The target, a RelE family toxin of a type II toxin-antitoxin system from Lentisphaera: MSNYKIEFKKSALKEIEKINKTDAKKIMIRIGELASEPRPFNCIKLTNDDKYRVRVGDYRVLYEIIDELLVINVVKIKHRKEVYKQN

The starting binder, a nanobody numbered sequentially along its chain: EVQLVESGGGQVETGGSLRLSCQASGSIPSDLSIAWFRQRPGKEREFVATIDWSDGDATYGSSVKGRFTISRDNAKSTVYLQMNSLKPEDTAVYYCYAFTRRTVSWGQGTQVTVSS

Folding the sequences together gives this model.
């Protein structure tokens, strides 16, 4: 059993504040699952920048895993139709 | 930060009932939601039910709907999971999970074993 600490970039917090309550709850439940299993079967490892992505409905959650510190850092939460620009 | 302690697990026969408790302590924000998850042998954790601290709005996973009830007692800082009509398939470690839009916390889990 792994107990990863979940941290959020300030930009990710701003993004989730704009999401409706129902979807934000689903996203937060999915993020919580990462604390016990940071690399779930359906996650995608992004080849260019050592980040991981999981899907929650129409949203994508981008995160980093720091195994040495047992930390997951949530970087972005974006709707699937949005163009990603930067952190 | 919110700390969570589960209790109420144990062994029970098929058709029986158990009530799990999740006691929250520390700084409890008004926008807290509390959920129960379970991890069955050989499976990933699965969502069971969630309740909002402020208004008691509750949502259930399909496998437990109609059999389990989530409730809260804000005066005791406690969330309950009433489990009725238990089946062997309900055997799992049950975890309490607290979250806001900014924070998450897990409890340590409590074992529920449903015998035939």
């Amino acid at each position: 059993m792994s107990n990863y600490k979940i941290e959020f970039k300030k930009s990710a917090l701003k993004e989730i504040e704009k999401i409706n309550k129902t979807d934000a709850k689903k996203i937060m439940i999915r993020i919580g699952e990462l604390a016990s299993e940071p690399r779930p079967f359906n996650c995608i490892k992004l080849t260019n920048d050592d980040k991981y992505r999981v899907r929650v409905g129409d949203y994508r959650v981008l995160y980093e895993i720091i195994d040495e510190l047992l930390v997951i850092n949530v970087v972005k939460i974006k709707h699937r139709k949005e163009v990603y620009k930067q952190n | 930060e919110v700390q969570l302690v589960e209790s109420g697990g144990g062994q029970v026969e098929t058709g029986g009932s158990l009530r799990l408790s999740c006691q929250a302590s520390g700084s409890i924000p008004s926008d807290l939601s509390i959920a129960w998850f379970r991890q069955r042998p050989g499976k990933e954790r699965e969502f069971v039910a969630t309740i909002d601290w402020s208004d008691g709005d509750a949502t259930y996973g399909s496998s437990v709907k109609g059999r389990f009830t989530i409730s809260r007692d804000n005066a005791k800082s406690t969330v309950y999971l009433q489990m009725n009509s238990l089946k062997p398939e309900d055997t799992a470690v049950y975890y309490c999970y607290a979250f806001t839009r900014r924070t998450v916390s897990w409890g340590q889990g409590t074992q529920v074993t449903v015998s035939s």

The site is largely helical. On the target, Lys21 and Lys25 supply positive charge, Met28, Ile29 and Gly32 form a nonpolar patch, and Leu13, Ile16, Glu17 and Ile19 lie alongside. The nanobody meets the lysines with CDR2 and the rest with CDR3 and framework residues. All structures and binding effects here are computed estimates that experiments would have to confirm. Each variant is compared with its parent, the best design so far.

## Variant 1

What follows from mutating arginine 101 to histidine and arginine 102 to leucine in CDR3?

The variant ranks far worse. In the parent, Arg101 hydrogen-bonds to the backbone of target Ile16, Glu17 and Ile19, while Arg102 forms a salt bridge with target Glu17. The shorter replacements probably cannot reproduce these links, though the variant cannot be placed reliably.

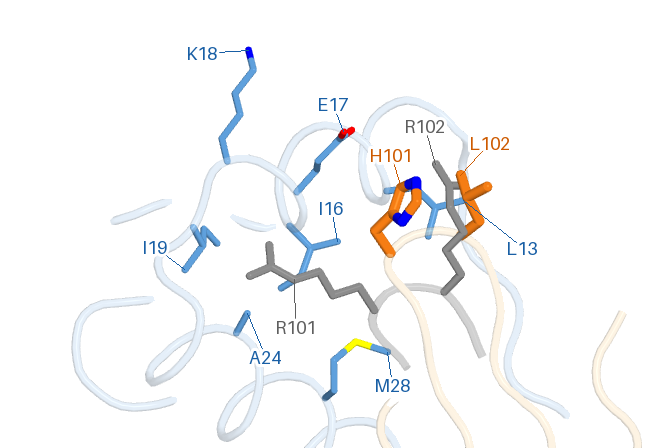
Arginine 101 to histidine and arginine 102 to leucine (old side chains gray, new orange), with target Leu13, Ile16 and Glu17 (blue). Throughout, dashed lines are the polar contacts of just the one model drawn; only those that persist from model to model count as bonds in the text.

## Variant 2

How does the nanobody fare with aspartate 55 to glutamate, phenylalanine 99 to tryptophan and threonine 100 to glycine?

Binding is predicted to diminish sharply, and no dependable complex emerges. The parent's Asp55, in CDR2, pairs with target Lys21, and its Phe99, in CDR3, rests against target Lys25, Met28 and Ile29. A larger ring may crowd that patch and glycine may loosen the loop, but the effects cannot be separated.

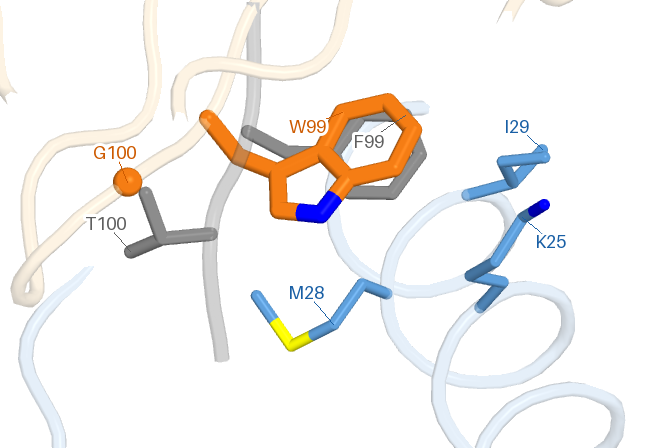
Phenylalanine 99 to tryptophan and threonine 100 to glycine, overlaid on the parent's pose, with target Lys25, Met28 and Ile29.

## Variant 3

What does threonine 50 to glutamate do in CDR2?

It is predicted to improve binding. Thr50 has no consistent partner, whereas Glu50 lies against target Lys25 and Ile29 and forms a salt bridge with the lysine. Added reach and complementary charge probably explain the gain. This variant becomes the parent.

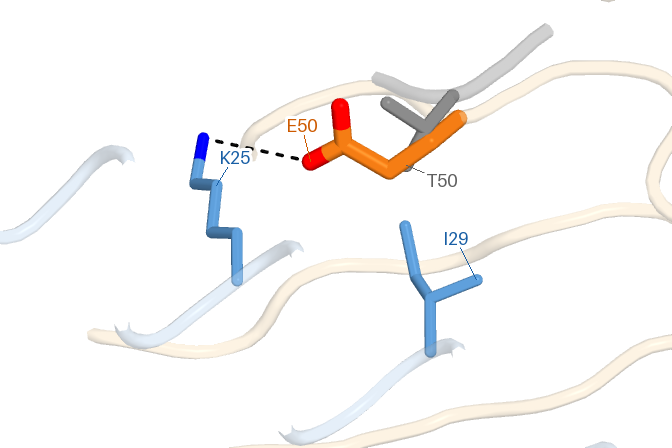
Threonine 50 to glutamate, with target Lys25 and Ile29.

## Variant 4

And serine 33 to aspartate, in CDR1?

This mutation is predicted to be deleterious. Ser33 only grazes target Lys25, while Asp33 forms a salt bridge with it, so the contacts alone do not explain the loss. With binder Glu50 and Asp52 already at that lysine, another acid may cost more in repulsion and desolvation than it returns.

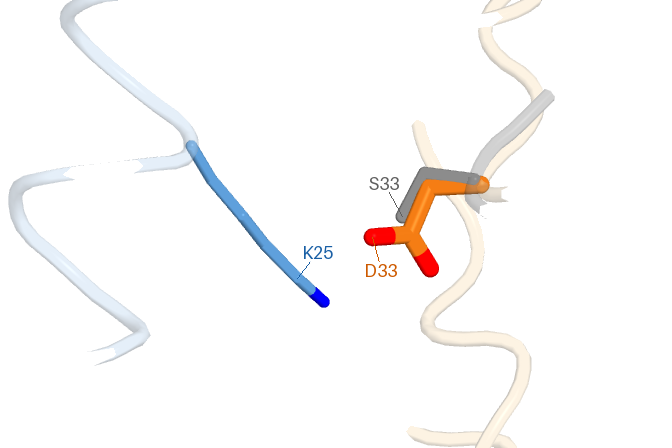
Serine 33 to aspartate, with target Lys25.

## Variant 5

What is the effect of threonine 100 to serine in CDR3?

The variant ranks worse. Either residue merely brushes target Met28. Elsewhere, binder Arg101 and Arg102 lose packing against target Ala24 and Leu13 respectively, although binder Arg45 gains a backbone hydrogen bond with target Ser36. The effect may be indirect, through loop shape.

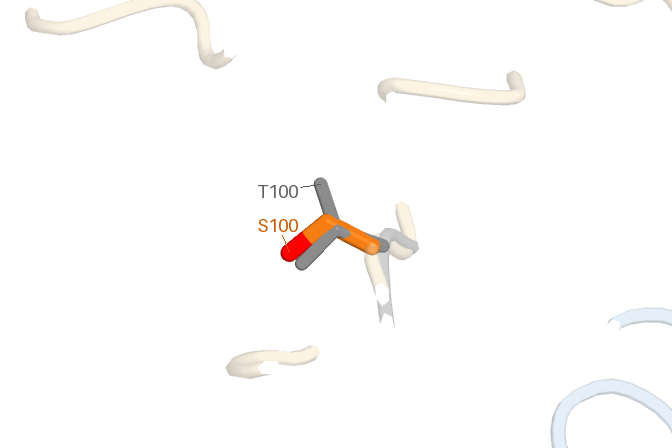
Threonine 100 to serine, with no target residue near enough to show.

## Variant 6

How does phenylalanine 99 to tyrosine perform with arginine 102 to glutamate?

The pair is predicted to impair binding severely, leaving the binding geometry uncertain. Glutamate puts a negative charge where binder Arg102 pairs with target Glu17, and tyrosine brings a hydroxyl toward the nonpolar patch. Either could be responsible.

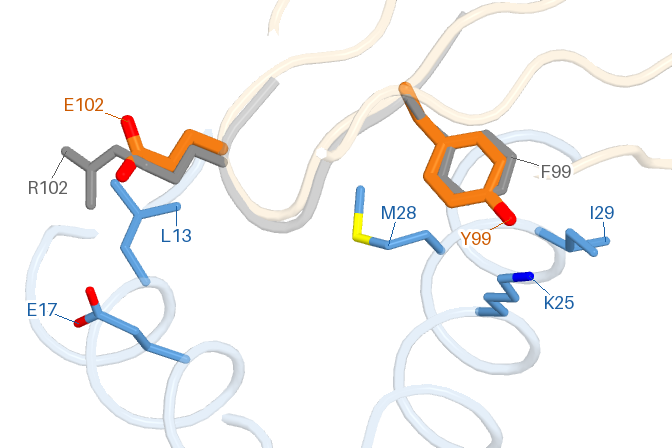
Phenylalanine 99 to tyrosine and arginine 102 to glutamate, with target Leu13, Glu17, Met28 and Ile29.

## Variant 7

What comes of aspartate 52 to alanine, arginine 101 to proline and arginine 102 to alanine?

This variant is predicted to bind far worse. The salt bridges from CDR2's Asp52 to target Lys21 and Lys25 vanish, the arginines' bonds give way to glancing contacts, and binder Asp55 loses target Lys21. Stripping polar links from both loops probably accounts for the drop.

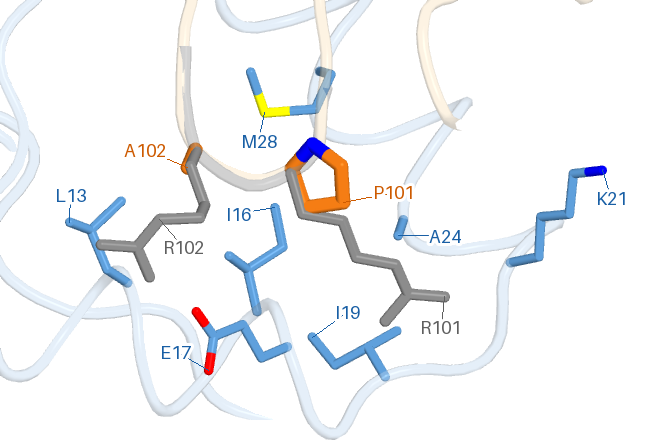
Arginine 101 to proline and arginine 102 to alanine, with target Leu13, Ile16, Glu17 and Ile19.

## Variant 8

What if CDR3 takes arginine 101 to leucine, arginine 102 to serine and valine 104 to phenylalanine?

The result ranks far worse and has no trustworthy placement. Leucine's side chain cannot donate Arg101's hydrogen bonds, serine lacks Arg102's charge, and phenylalanine may be too bulky where Val104 meets target Ile6 and Phe8.

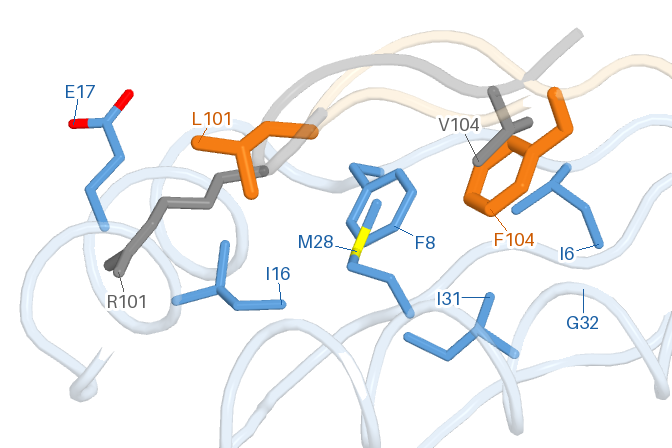
Arginine 101 to leucine and valine 104 to phenylalanine, with target Ile6, Phe8, Ile16 and Glu17.

## Variant 9

How do glutamate 50 to valine, tyrosine 97 to isoleucine and threonine 103 to asparagine act together?

They are predicted to diminish binding greatly. The new contacts are uncertain, but valine cannot keep the salt bridge to target Lys25, nor isoleucine the hydrogen bonds from CDR3's Tyr97 to the backbone of target Met28 and Gly32. No single mutation can be blamed.

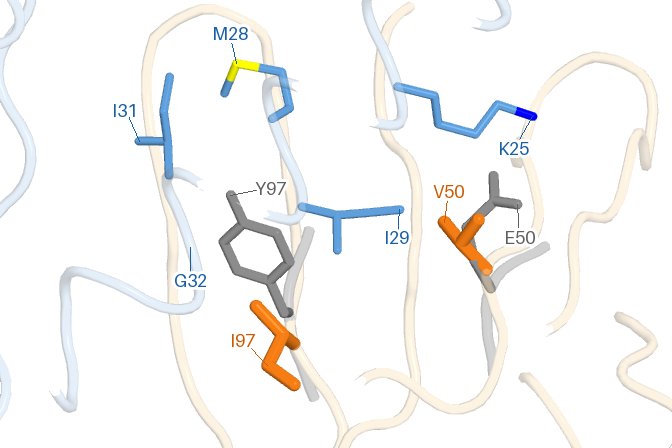
Glutamate 50 to valine and tyrosine 97 to isoleucine, with target Lys25, Met28, Ile29 and Gly32.

## Variant 10

What about phenylalanine 99 to asparagine with threonine 100 to serine?

The combination is predicted to be strongly deleterious, with no settled binding mode. Serine alone already ranks worse in this parent, and small, polar asparagine probably adds to the loss by uncovering target Met28 and Ile29.

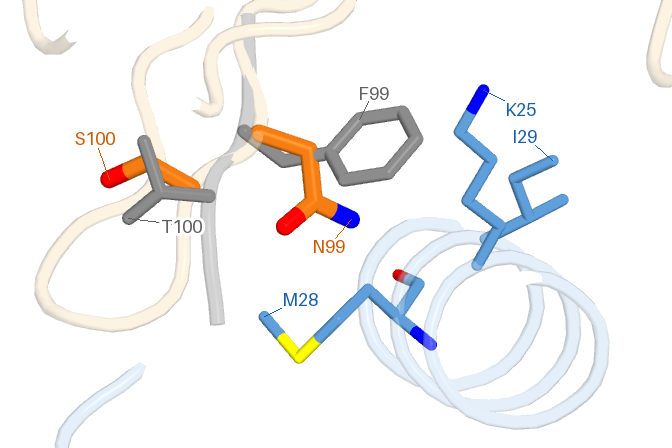
Phenylalanine 99 to asparagine and threonine 100 to serine, overlaid on the parent's pose, with target Lys25, Met28 and Ile29.

## Variant 11

Where do serine 33 to glutamate and valine 104 to proline leave the design?

It ranks far worse, and its position on the target is unclear. Glutamate may crowd the acids around target Lys25, while proline may distort the end of CDR3, where Val104 touches target Ile6 and Phe8.

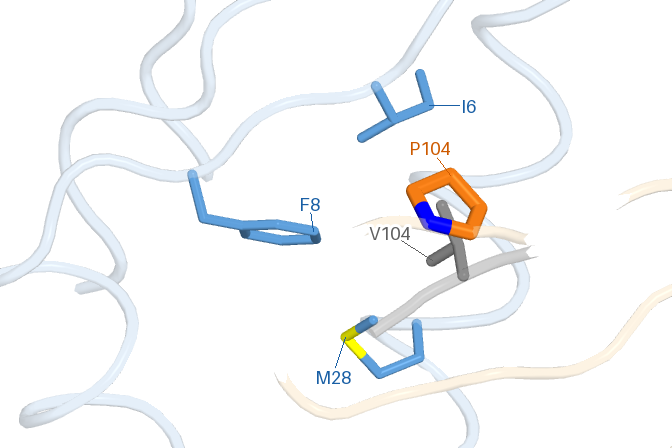
Valine 104 to proline, overlaid on the parent's pose, with target Ile6, Phe8 and Met28.

## Variant 12

What does phenylalanine 99 to histidine do alone?

It is predicted to impair binding. His99 keeps contact with target Lys25 and Met28 but not Ile29, which binder Tyr97 now touches. Binder Glu50 also loses its salt bridge, and Arg101 its packing against target Ala24. A smaller, more polar ring seems to fill this spot less well.

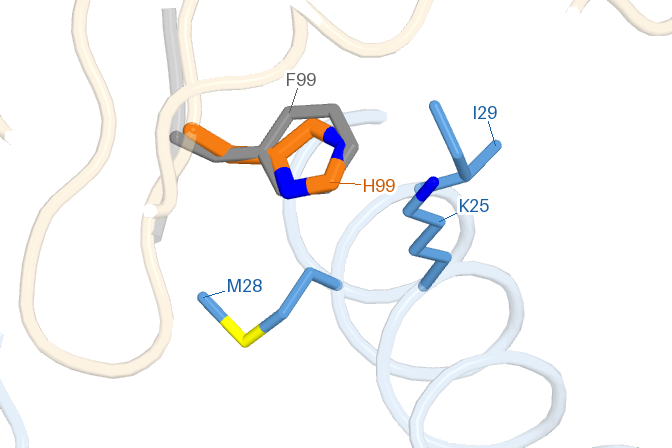
Phenylalanine 99 to histidine, with target Lys25, Met28 and Ile29.

## Variant 13

What happens with tyrosine 97 to methionine and threonine 103 to serine?

Together they are predicted to boost binding. Met97 gives up tyrosine's hydrogen bonds but packs against target Ile29 as well as Gly32. Ser103 stays peripheral, and binder Val104 trades target Phe8 for Gly32. Flexible methionine may suit the nonpolar patch, though neither mutation is tested alone. Both join Glu50 in the new parent.

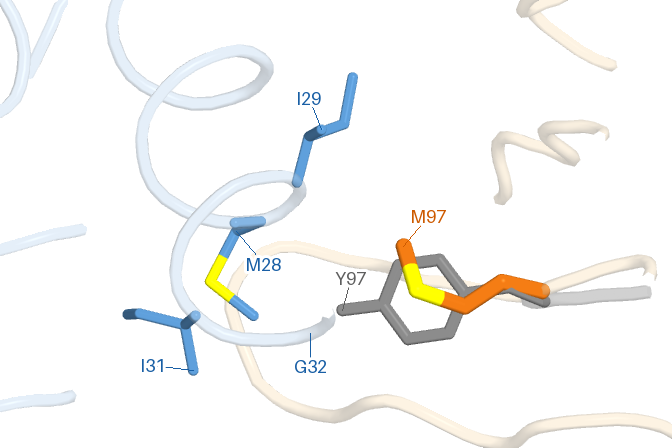
Tyrosine 97 to methionine, with target Met28, Ile29 and Gly32.

## Variant 14

How does arginine 101 to proline fare by itself?

The variant is predicted to bind far worse. Hydrogen bonds to the backbone of target Ile16, Glu17 and Ile19 are replaced by faint contacts with target Leu13, Ile16 and Met28. Arginine probably caps carbonyls exposed at the helix end, which proline cannot do, and proline may also bend the loop.

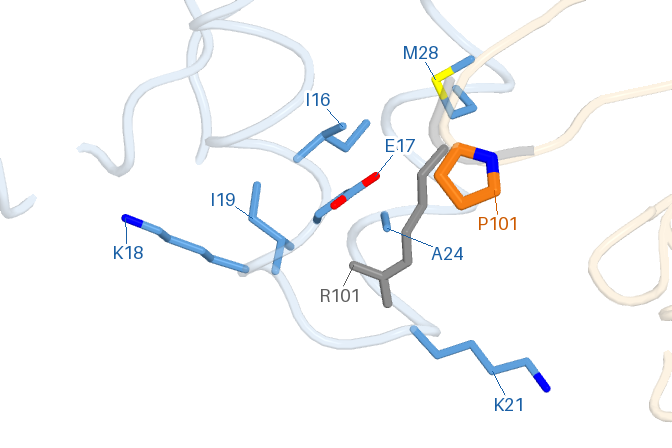
Arginine 101 to proline, with target Ile16, Glu17 and Ile19.

## Variant 15

What results from methionine 97 to tyrosine with arginine 102 to serine?

This pair ranks worse. Tyr97 regains its hydrogen bonds but loses target Ile29, and Ser102 only skims target Leu13, against which arginine packs. Binder Val104 loses its packing, and Trp106 its hydrogen bond, at target Gly32. The restored bonds apparently do not cover these losses.

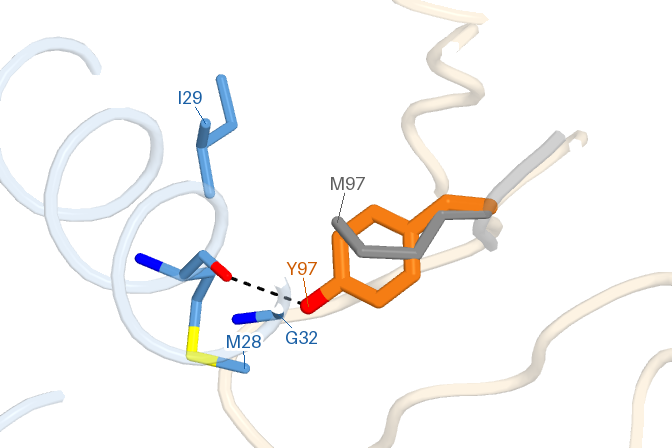
Methionine 97 to tyrosine, with target Met28, Ile29 and Gly32.

## Variant 16

What is the outcome of arginine 101 to tyrosine?

Binding is predicted to diminish, though less than with proline. Tyr101 still leans on target Ala24 but loses the backbone hydrogen bonds. New contacts from binder Ser33 to target Lys25 and from binder Glu50 to target Ile29 may soften the loss.

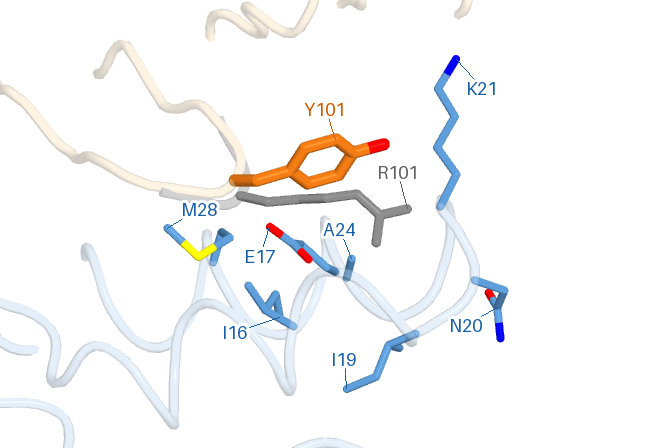
Arginine 101 to tyrosine, with target Ile16, Glu17, Ile19 and Ala24.

## Variant 17

What do tryptophan 53 to leucine, aspartate 57 to serine and threonine 100 to serine do together?

The variant is predicted to bind better and becomes the parent. Its contacts explain little. In CDR2, position 53 has no lasting partner before or after, Ser57 just reaches target Lys25, and Asp52 gains packing against that lysine. Ser100 still only brushes target Met28 and ranks worse alone in an earlier parent, so it may be a passenger or depend on context.

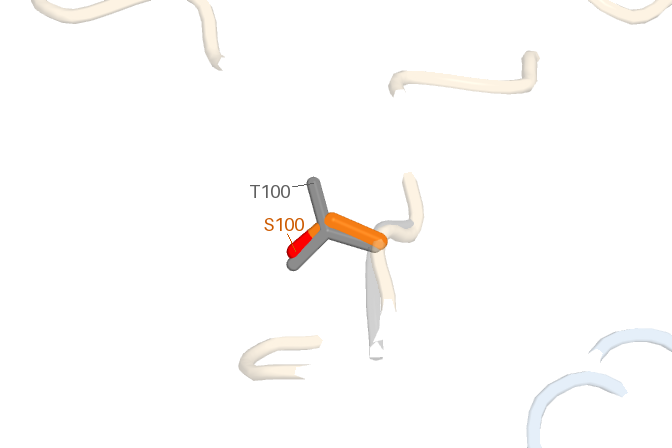
Threonine 100 to serine, with no target residue close enough to draw.

## Variant 18

How does the parent respond to glutamate 50 to isoleucine, phenylalanine 99 to leucine and arginine 101 to serine?

These mutations are predicted to impair binding greatly, and no reliable complex results. They remove an acid facing target Lys25, the ring over target Met28 and Ile29, and the side chain that reaches the target's helix end. Each loss may contribute.

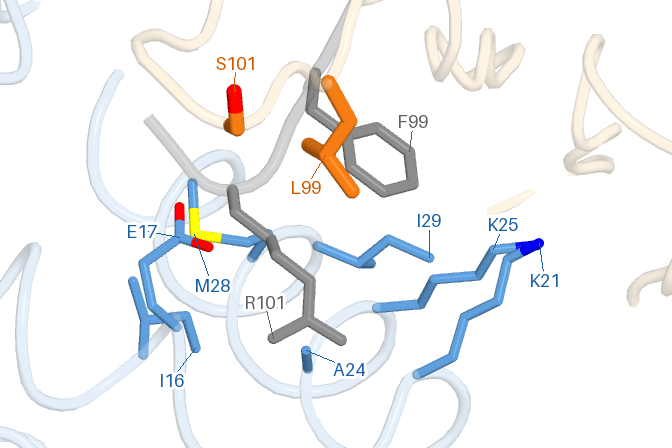
Arginine 101 to serine and phenylalanine 99 to leucine, overlaid on the parent's pose, with target Ile16, Glu17, Met28 and Ile29.

## The resulting design

The best design is variant 17, which ranks far better than the start: EVQLVESGGGQVETGGSLRLSCQASGSIPSDLSIAWFRQRPGKEREFVAEIDLSDGSATYGSSVKGRFTISRDNAKSTVYLQMNSLKPEDTAVYYCMAFSRRSVSWGQGTQVTVSS

It carries Glu50, Leu53, Ser57, Met97, Ser100 and Ser103, and its interface is predicted with confidence.

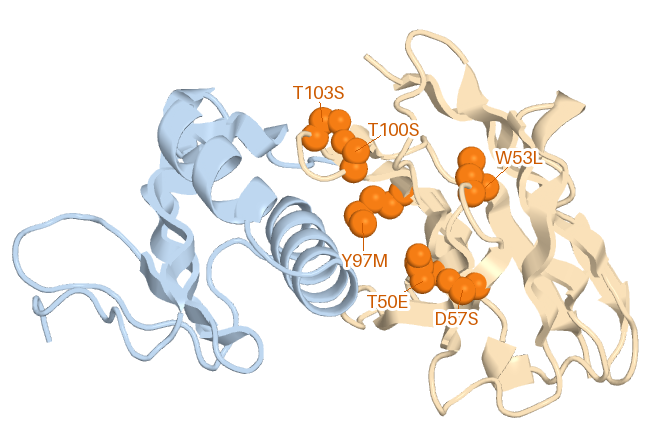
The final complex, with the target pale blue, the binder pale orange and side chains that differ from the start as orange spheres.

The predictions favor a binder with arginine at 101 to hydrogen-bond to the target backbone, phenylalanine at 99 to cover target Met28 and Ile29, and glutamate at 50 to join Asp52 and Asp55 at the target's lysines. Single mutations support the choices at 50, 99 and 101. Methionine at 97, arginine at 102 and valine at 104 are favored only on the evidence of combined mutations. Framework Phe37, Phe47 and Trp106, never varied, complete the packing around target Ile29 and Gly32.

The predictions disfavor replacing binder Arg101 or Phe99, adding another acid at binder position 33, and placing proline at 101 or 104. An extra salt bridge or hydrogen bond does not by itself secure a better ranking.